# A lecture on binding thiamine-phosphate synthase, one candidate at a time

The target is thiamine-phosphate synthase from Bacteroidota.

Target sequence: MKSLQGIYAVTDEVLTPKSTIVKQVEEALEAGAKVIQLRDKSSTDDELEPIAKSLQDLCDQKKATFFINDRVQLAKKIGADGVHVGFRDQTVKETREEVGEKMLIGVSCYGDIERAKQAVNDGADYVAFGAIYPSKTKPKADVVSKEIISKAKAELDVPICVIGGINRKNINEIVDFQPDLYALVSDIFESESIKKTVTELNKLISKSE

Starting binder, the first baseline: MKSSRLRRQDAIRRMYDYLKASSDPRDQAKFAELDALFDAYGDEQLPSDSDMQELFGDGNQSDEARALYRDYLNA

Backbone model:
Amino acid sequence: MKSLQGIYAVTDEVLTPKSTIVKQVEEALEAGAKVIQLRDKSSTDDELEPIAKSLQDLCDQKKATFFINDRVQLAKKIGADGVHVGFRDQTVKETREEVGEKMLIGVSCYGDIERAKQAVNDGADYVAFGAIYPSKTKPKADVVSKEIISKAKAELDVPICVIGGINRKNINEIVDFQPDLYALVSDIFESESIKKTVTELNKLISKSE
Amino acid sequence: MKSSRLRRQDAIRRMYDYLKASSDPRDQAKFAELDALFDAYGDEQLPSDSDMQELFGDGNQSDEARALYRDYLNA
């Protein structure tokens, strides 16, 4: 059964280079990551397609949910479980028209509950809020109040994802707000042990329940 | 009826789409900067009002891009 809850591991073309990405994702899945997003900002769709297919197969084997970031046509071509779109991408309505009724659509909503309401109305299957913690490259950037999570859970009928600066040291601060998905990049893929890190993350999000 | 916040986001999106398609070299330069700003934020944040002022406040863009920036300011 494919779900939209738990640890959501998101790749990065620097931290998960093509030569190791499949092994890195396999380790995250073995340790209990429930959702995987292939996020690569530099490759062509053609270059990425073999990797996308390999990750899809791994996710199917582990009954994890697999998302393609940005690349609506690639997601459609390989029959991914879902596609994630942000502000610069095709709209939710355009994406739905392209990929059909069965593919999941995740939507970046930043710190804006009204944007999230619009996305759900347009057919989004989950909405994401972030950044919850500051970015190292933009330390003056606004962070999103954690209270948006509780508000969104109360007002929206879709899973709520949180992203941005989340790691083993701060994830406990989010758990009481009860998001459905915790998206992490560097804490997982920059770690010395992906398996140990994802195992620890799963333990931390389970302590509130 | 859309809120001011949603209208402002729509205005930014119209600017983004217009600049991306523009053949004006001034617009192409602004598009590159705006697109790089999204990359620097990792797509986890929209441009702030300060970002937009820094990027478009000098008026060094086409007449249409300048009009779109006025729509943003009035949203």
């Amino acid at each position: 059964m494919k779900s939209l809850q738990g640890i959501y591991a998101v790749t990065d073309e620097v931290l998960t280079p093509k030569s190791t990405i499949v092994k890195q994702v396999e380790e995250a899945l073995e340790a209990g990551a429930k959702v995987i997003q292939l996020r690569d900002k530099s490759s062509t769709d053609d270059e990425l397609e073999p990797i996308a297919k390999s990750l899809q197969d791994l996710c199917d084997q582990k009954k994890a949910t697999f998302f393609i970031n940005d690349r609506v046509q690639l997601a459609k071509k390989i029959g991914a479980d879902g596609v994630h779109v942000g502000f610069r991408d095709q709209t939710v309505k355009e994406t739905r028209e392209e990929v059909g009724e069965k593919m999941l659509i995740g939507v970046s909503c930043y710190g804006d509950i009204e944007r999230a309401k619009q996305a759900v109305n347009d057919g989004a299957d989950y909405v994401a809020f972030g950044a919850i913690y500051p970015s190292k490259t933009k330390p003056k950037a606004d962070v999103v109040s954690k209270e948006i999570i509780s508000k969104a859970k109360a007002e929206l009928d879709v899973p709520i994802c949180v992203i941005g600066g989340i790691n083993r040291k701060n994830i406990n601060e989010i758990v009481d707000f009860q998001p459905d998905l915790y998206a992490l990049v560097s804490d997982i893929f920059e770690s010395e042990s992906i398996k140990k890190t994802v195992t620890e993350l799963n333990k931390l999000i389970s302590k509130s329940e | 009826m859309k809120s001011s916040r949603l209208r402002r986001q729509d205005a930014i999106r119209r600017m983004y789409d217009y600049l991306k398609a523009s053949s004006d070299p001034r617009d192409q330069a602004k598009f590159a900067e705006l697109d790089a700003l999204f990359d620097a934020y990792g797509d986890e944040q929209l441009p702030s009002d300060s970002d937009m002022q820094e990027l478009f406040g000098d008026g060094n863009q086409s007449d249409e891009a300048r009009a779109l920036y006025r729509d943003y300011l009035n949203a």

Nothing described here has been made or tested in a laboratory; the structures and the effects on binding are all computed predictions.

## Phenylalanine 38 to methionine, with aspartate 43 to phenylalanine

What happens if the binder's helix 2 exchanges an aromatic side chain for a flexible, sulfur-containing one, while the loop after it exchanges an acid for an aromatic ring?

Result: a large predicted loss, so the baseline stays as it is. In the baseline, the binder's Phe38 lies against Phe87 and Arg88 of the target, and its Asp43 forms salt bridges with the target's Arg39, Lys41 and Arg88, despite having the like-charged Asp70 nearby. The candidate has no reliably modelled pose, so its new contacts cannot be read. One likely factor is that Phe43 brings no negative charge to a basic patch, but the two changes cannot be separated.

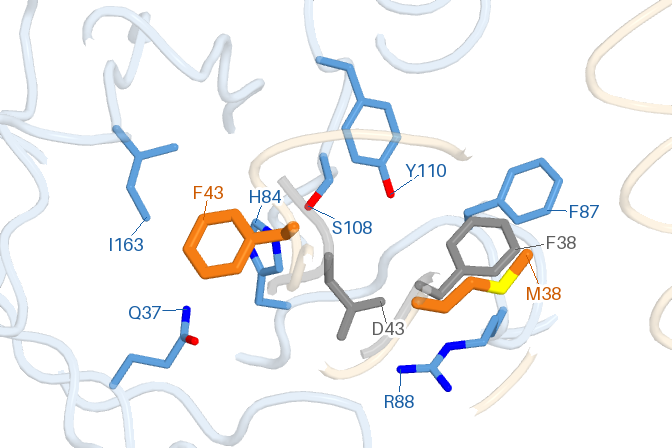
Phenylalanine 38 to methionine and aspartate 43 to phenylalanine, near the target's Phe87, Arg88 and Tyr110; old side chains are gray, new ones orange and target residues blue. These views use one predicted model apiece and draw its polar contacts as dashes; the discussion ignores those that don't recur across predictions.

## Tyrosine 41 to leucine, with leucine 46 to alanine

Can the binder do with less bulk at the end of helix 2 and in the loop that follows?

Result: this is a poorer predicted binder, and the baseline is kept. Tyr41 rests on the target's Lys138, whereas Leu41 rests on Lys140 instead. Leu46 touches both Phe87 and Tyr110 of the target, but Ala46 reaches only Phe87. Elsewhere, the binder's Arg13 gains a salt bridge with the target's Glu94 and loses its hydrogen bond to the backbone of Phe87. Alanine's small size probably leaves the target's aromatic pair less well covered, though the change at 41 may share the blame.

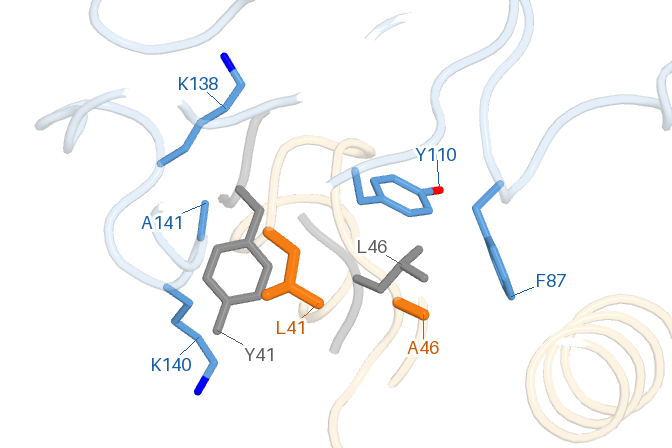
Tyrosine 41 to leucine and leucine 46 to alanine, near the target's Phe87, Tyr110, Lys138 and Lys140.

## Arginine 13 to lysine

Both side chains are long and positively charged. Does it matter which one sits at position 13, in the binder's helix 1?

Result: predicted affinity increases, and this candidate becomes the new baseline. Arg13 lies against the target's Phe87 and hydrogen-bonds to the backbone of Phe87 and Asp89. Lys13 keeps the packing and the bond to Asp89, but not the bond to Phe87. The contacts therefore don't explain the gain. What can be said is that the positive charge is preserved, and that this change stands alone, so the benefit belongs to it.

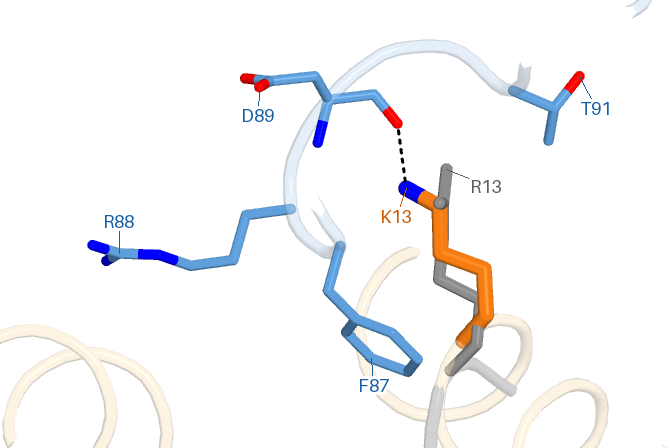
Arginine 13 to lysine, near the target's Phe87, Arg88, Asp89 and Thr91.

## Leucine 6 to methionine, with isoleucine 12 to aspartate

Helix 1 now receives a modest change at one position and a drastic one at another, where a greasy side chain becomes an acid. How does the candidate fare?

Result: the pair is predicted to be deleterious, and the baseline is unchanged. The binder's Leu6 touches Glu114 and Arg115 of the target; Met6 keeps only Glu114. Ile12 sits on the target's Phe87, and Asp12 still does. Salt bridges also disappear elsewhere, between the binder's Arg5 and the target's Asp112, and between the binder's Asp43 and the target's Arg39. A charged group is probably a poor partner for an aromatic ring, although the change at 6 could contribute.

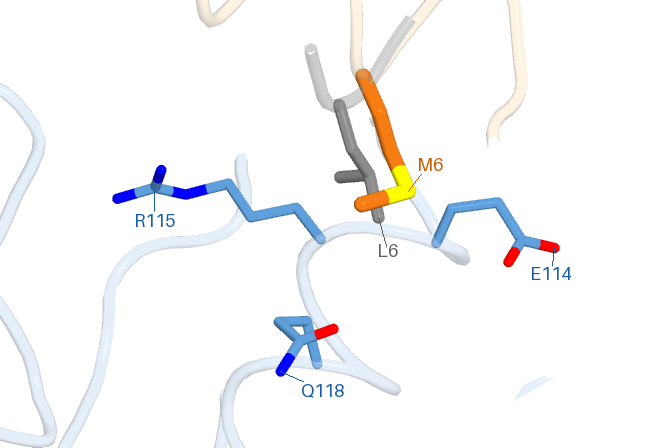
Leucine 6 to methionine, near the target's Glu114, Arg115 and Gln118.

## Isoleucine 12 to leucine, with methionine 52 to valine

What if position 12 stays greasy and only its shape changes, while helix 3 takes a smaller side chain at position 52?

Result: the candidate is superior by the score and becomes the new baseline. Leu12 touches the target's Phe87 just as Ile12 did, and position 52 has no steady contact with the target before or after. Around them, the binder's Glu44 gains a salt bridge with the target's Arg39, while the binder's Arg5 loses its own with Asp112. With gains and losses mixed, the contacts don't settle the cause. A leucine at 12 at least preserves a nonpolar match to Phe87, but neither change can claim the credit.

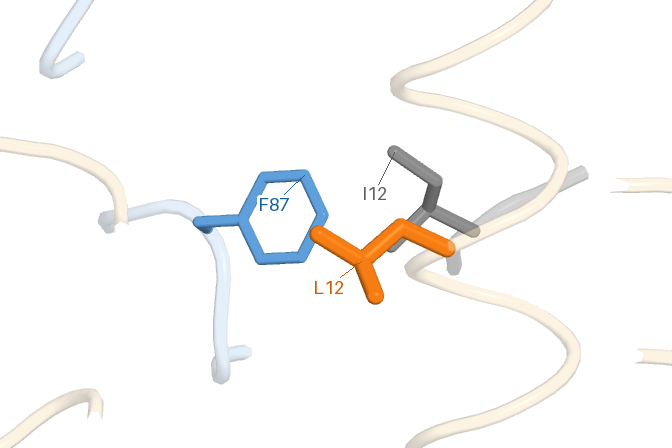
Isoleucine 12 to leucine, near the target's Phe87.

## Aspartate 10 to asparagine

Does removing a negative charge from helix 1 matter at position 10?

Result: it is predicted to be neutral, and the baseline stays. Neither Asp10 nor Asn10 has a steady contact with the target. The simplest inference is that a side chain so far from the partner has little influence on binding.

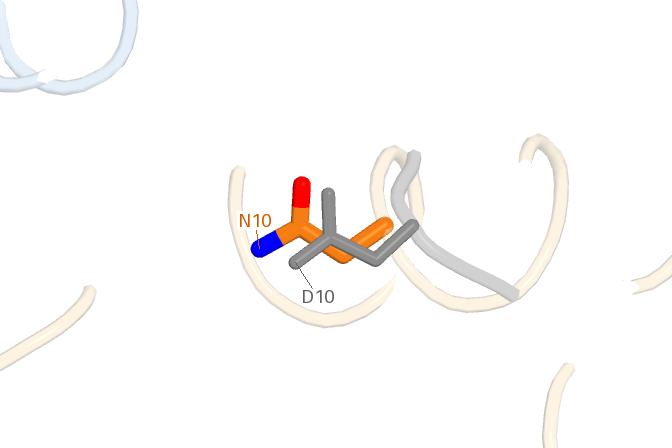
Aspartate 10 to asparagine, with no target residue close enough to be drawn.

## Lysine 13 to tyrosine, with aspartate 43 to tyrosine

Here two charged side chains, one in helix 1 and one in the loop after helix 2, both become tyrosine. Can aromatic rings stand in for charges?

Result: predicted affinity decreases sharply, and the baseline holds. Lys13 had hydrogen bonds to the backbone of the target's Phe87 and Asp89; Tyr13 only leans on Phe87. Asp43 had salt bridges with the target's Arg39 and Lys41; Tyr43 instead touches Arg39 and Val185 and hydrogen-bonds to Asp12. The whole binder shifts, and its Leu12 leaves Phe87. Losing charge at both sites plausibly weakens the match, but the candidate cannot say which loss matters more.

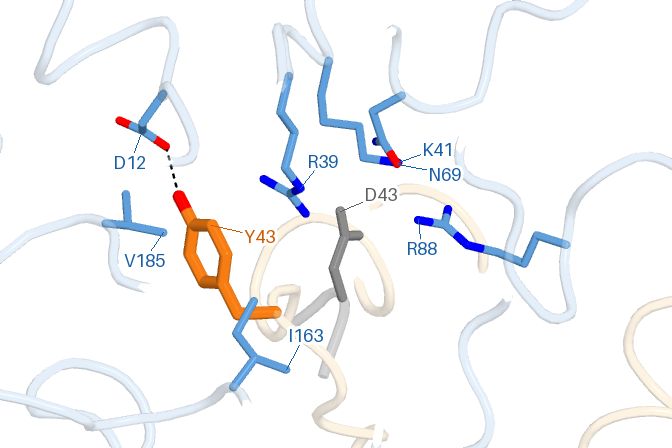
Aspartate 43 to tyrosine, near the target's Asp12, Arg39, Lys41 and Val185.

## Lysine 13 to valine, with phenylalanine 38 to tyrosine

Suppose position 13 becomes small and greasy, and Phe38 in helix 2 merely gains a hydroxyl group. Is that tolerable?

Result: a severe predicted loss; the baseline remains. The model gives no trustworthy pose, so nothing can be said about what the new side chains touch. In the baseline, Lys13 bonds to the backbone of the target's Phe87 and Asp89, and Phe38 lies on Phe87 and Arg88. Valine can make no side-chain hydrogen bond, which probably hurts, but the added hydroxyl at 38 may matter too.

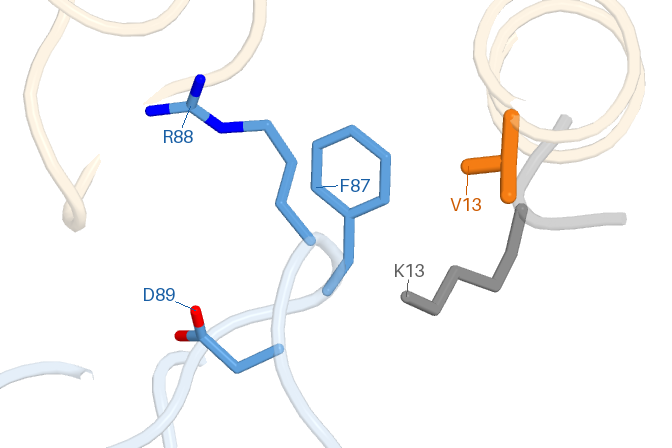
Lysine 13 to valine, near the target's Phe87, Arg88 and Asp89.

## Lysine 13 to arginine, with leucine 46 to isoleucine

Arginine now returns to position 13, and the loop's Leu46 becomes its close relative isoleucine. Do such gentle changes register?

Result: they do, as a predicted loss, and the baseline is retained. Arg13 makes the same contacts as Lys13, with the target's Phe87 and with the backbone of Phe87 and Asp89. Ile46 likewise still touches the target's Phe87 and Tyr110. The contacts offer no explanation. The loss does agree with the earlier exchange at position 13, where lysine alone is preferred to arginine, yet isoleucine 46 may also contribute.

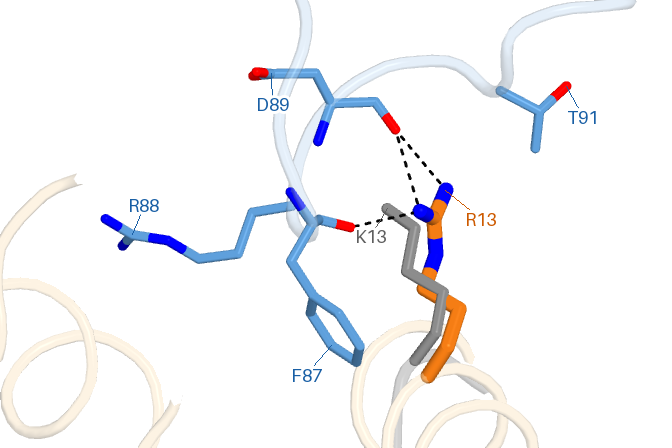
Lysine 13 to arginine, near the target's Phe87, Arg88, Asp89 and Thr91.

## Aspartate 39 to glutamate

The charge stays and the side chain grows slightly longer, in helix 2. Is glutamate as good as aspartate?

Result: this candidate is inferior by the score, so the baseline carries on. Glu39 keeps the salt bridge with the target's Arg88. Nearby, however, the binder's Asp35 loses its backbone hydrogen bond to that same arginine, while the binder's Arg5 gains a salt bridge with the target's Asp112. Since charge is conserved, the extra length is the likely problem.

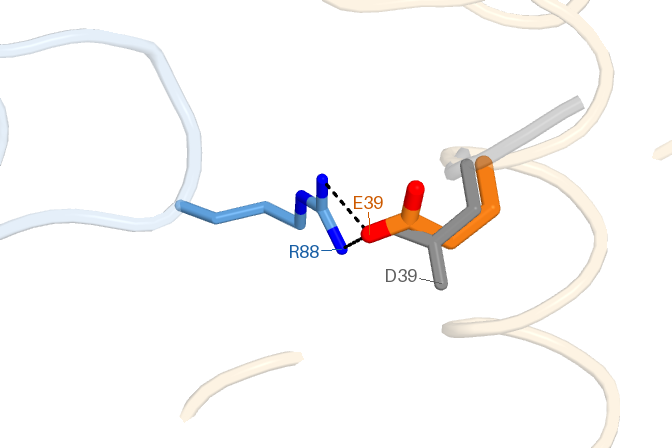
Aspartate 39 to glutamate, near the target's Arg88.

## Aspartate 39 to asparagine, with glutamate 44 to aspartate

Now position 39 keeps its size but loses its charge, while the loop's Glu44 keeps its charge but becomes shorter. What is the sum?

Result: no real change is predicted, and the baseline stays. Asn39 replaces the salt bridge to the target's Arg88 with a hydrogen bond. Asp44 loses the salt bridge to the target's Arg39, but keeps its backbone bond with Ala131 and its packing on Ala131 and Ile163, adding Gly164. Asparagine's similar size and polarity may soften the loss of charge, though one change could also be masking the other.

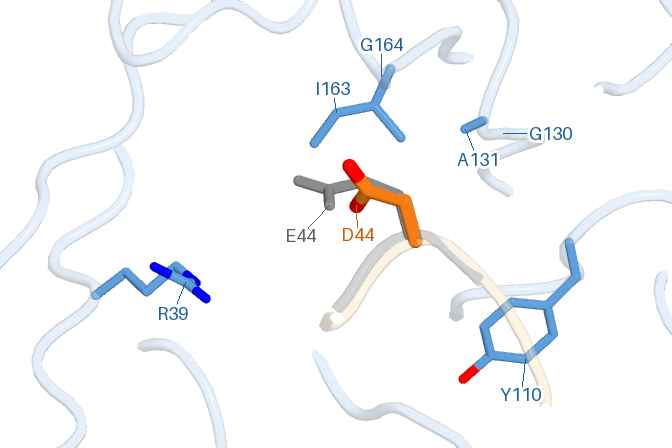
Glutamate 44 to aspartate, near the target's Arg39, Ala131, Ile163 and Gly164.

## Alanine 40 to aspartate, with leucine 46 to tryptophan

If Leu46 is useful against aromatic residues, would a much larger aromatic side chain be better still, with an acid added at position 40 in helix 2?

Result: it is a far poorer predicted binder, and the baseline survives. Trp46 still touches the target's Phe87 and Tyr110, as Leu46 does. Asp40 makes only fleeting contact with the target's Thr137 and Lys138, much as Ala40 did with Lys138. The listed contacts don't account for so large a loss. Tryptophan's bulk may be too much for this site, but the new acid is not cleared.

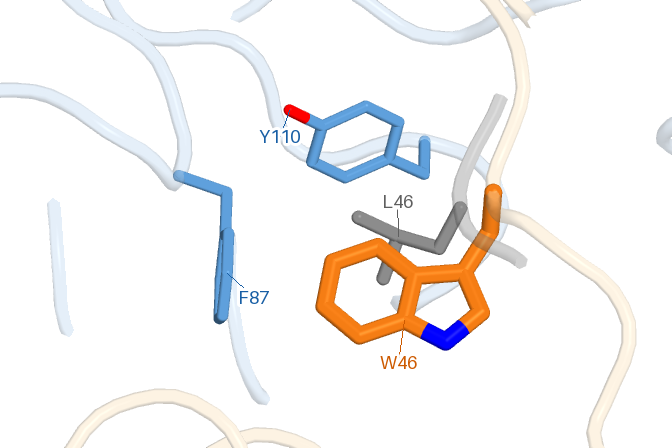
Leucine 46 to tryptophan, near the target's Phe87 and Tyr110.

## Alanine 29 to arginine, with glutamine 45 to serine

What follows from a long, charged side chain at position 29 in helix 2, together with a shorter polar one at position 45 in the loop?

Result: a predicted gain, and the candidate becomes the baseline. Position 29 has no steady contact with the target in either form. Ser45 gives up the target's Ala131 but keeps Ala141 and the hydrogen bond to the backbone of Asp142. Around it, the binder's Tyr41 settles on the target's Lys140, Glu44 touches Gly130, and Asp39 adds a backbone hydrogen bond to Lys138. The smaller serine may give its neighbors room, but arginine 29 could matter as well.

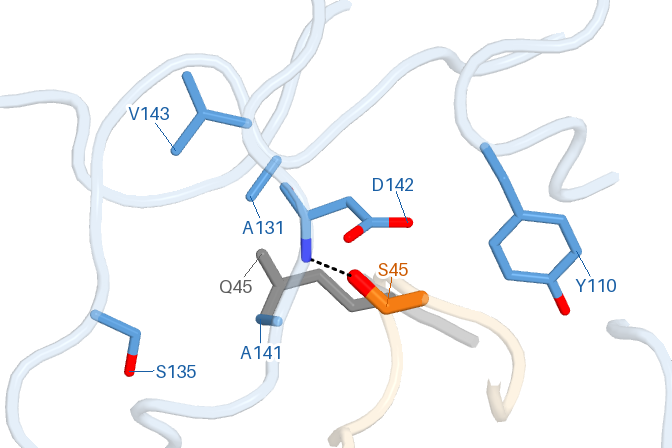
Glutamine 45 to serine, near the target's Ala131, Ala141 and Asp142.

## Leucine 6 to lysine, with glutamine 9 to tryptophan

Helix 1 swaps a greasy side chain for a charged one, and a polar one for a large aromatic. Does the exchange pay?

Result: predicted affinity decreases, and the baseline is kept. Lys6 leaves the target's Arg115 for Glu114 and Gln118. Gln9 had hydrogen bonds to the target's Asp112 and Arg115; Trp9 has neither, and sits on Phe87. Giving up polar partners for those charged residues is a plausible cost, though the change at 6 is tied up in the same outcome.

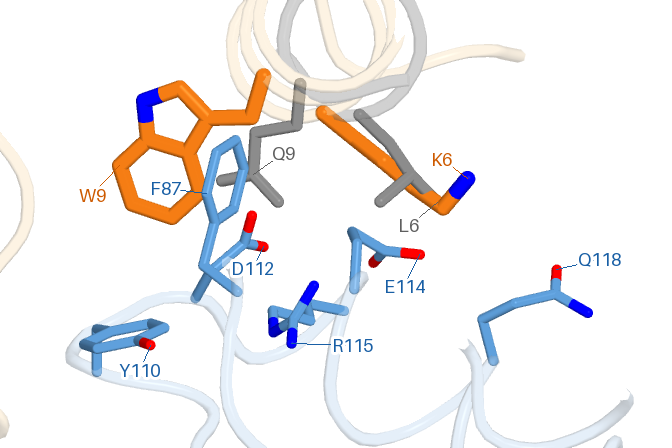
Leucine 6 to lysine and glutamine 9 to tryptophan, near the target's Phe87, Asp112, Glu114 and Arg115.

## Lysine 2 to serine, with lysine 13 to tyrosine

Tyrosine is back at position 13, this time beside a small change in the loop at the binder's start. Does the new company help?

Result: it is predicted to be strongly deleterious, and the baseline stands. Lys2 only grazed the target's Gln118, and Ser2 has no steady contact. Tyr13 keeps its place on the target's Phe87 but loses the hydrogen bonds to the backbone of Phe87 and Asp89. The binder's Gln9 also loses its bonds to the target's Asp112 and Arg115. Tyrosine's lack of positive charge is a likely reason, and both candidates carrying Tyr13 fare very badly, each with a second change.

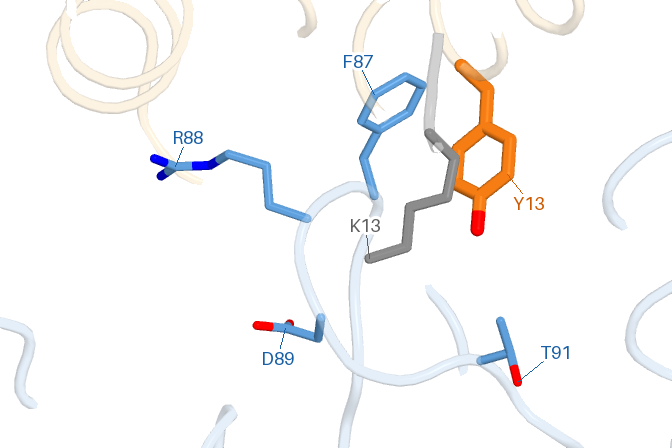
Lysine 13 to tyrosine, near the target's Phe87, Arg88, Asp89 and Thr91.

## Arginine 5 to leucine, with leucine 46 to isoleucine

Can helix 1 give up a positive charge at position 5 while the loop again takes isoleucine at 46?

Result: a predicted loss, leaving the baseline in place. Arg5 has a salt bridge with the target's Asp112; Leu5 merely rests against that acid. Ile46 still touches the target's Phe87 and Tyr110. Elsewhere the binder's Gln9 loses its bond to Arg115, and its Glu44 the salt bridge with Arg39. A nonpolar side chain is a weaker match for an acid, which may explain part of the loss.

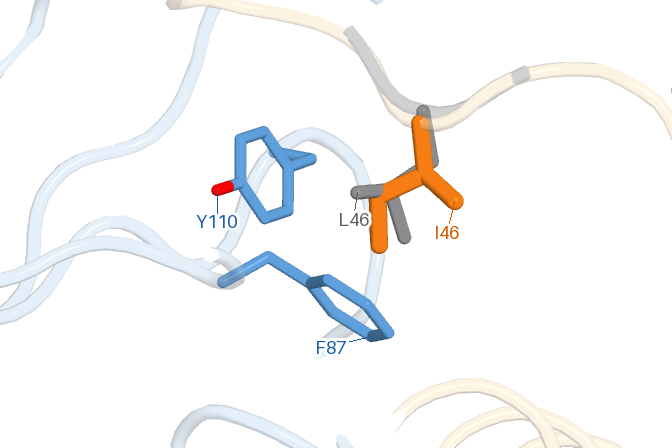
Leucine 46 to isoleucine, near the target's Phe87 and Tyr110.

## The final design

The overall best is the candidate that brought in arginine 29 and serine 45, on top of lysine 13, leucine 12 and valine 52. It shows a large predicted gain over the starting design.

Final binder: MKSSRLRRQDALKRMYDYLKASSDPRDQRKFAELDALFDAYGDESLPSDSDVQELFGDGNQSDEARALYRDYLNA

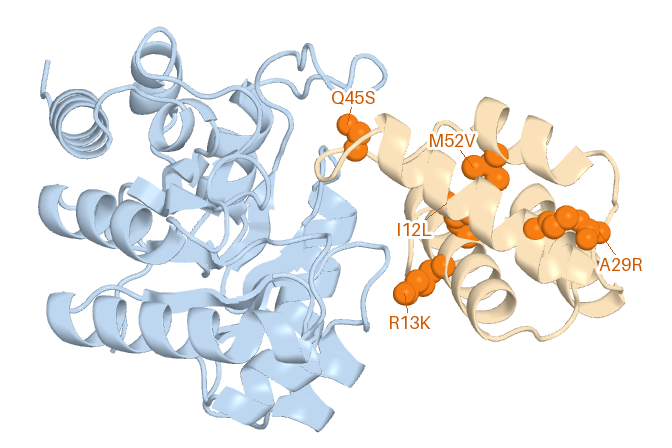
The whole final complex, with the target in pale blue, the binder in pale orange and the side chains that differ from the start as orange spheres.

## What this target wants from a binder

The predictions favor a greasy center with charges matched around it. At the target's Phe87 and Tyr110, the binder does best with leucine at 12 and 46. Alanine, isoleucine and tryptophan at 46 all appear in losing candidates, though always alongside another change. Phenylalanine 38 also belongs to this center, and both candidates that replace it fare very badly, again in company.

Position 13 calls for a long, positively charged side chain that can bond to the target's backbone. Lysine is favored over arginine, and tyrosine and valine appear only in heavy losses.

Facing the target's Arg39, Lys41 and Arg88, the binder wants acids: aspartate at 35, 39 and 43, and glutamate at 44. Aspartate 43 looks the least replaceable, since both aromatic substitutes come with large losses. At 39, glutamate alone is worse, while asparagine is tolerated in a mixed pair, so size may matter there as much as charge.

Toward the target's Asp112 and Arg115, arginine 5 and glutamine 9 supply polar partners, and leucine 6 adds nonpolar contact. The evidence here is softer, because every change came in a pair and the salt bridge from arginine 5 comes and goes between models. At 45, a small serine is compatible with the best design.

What the predictions advise against is putting aromatic rings where charges are paired, an acid against Phe87, or extra bulk at 46. Positions away from the target, such as 10, seem free to vary, though the silent changes at 29 and 52 traveled with gains that remain unassigned.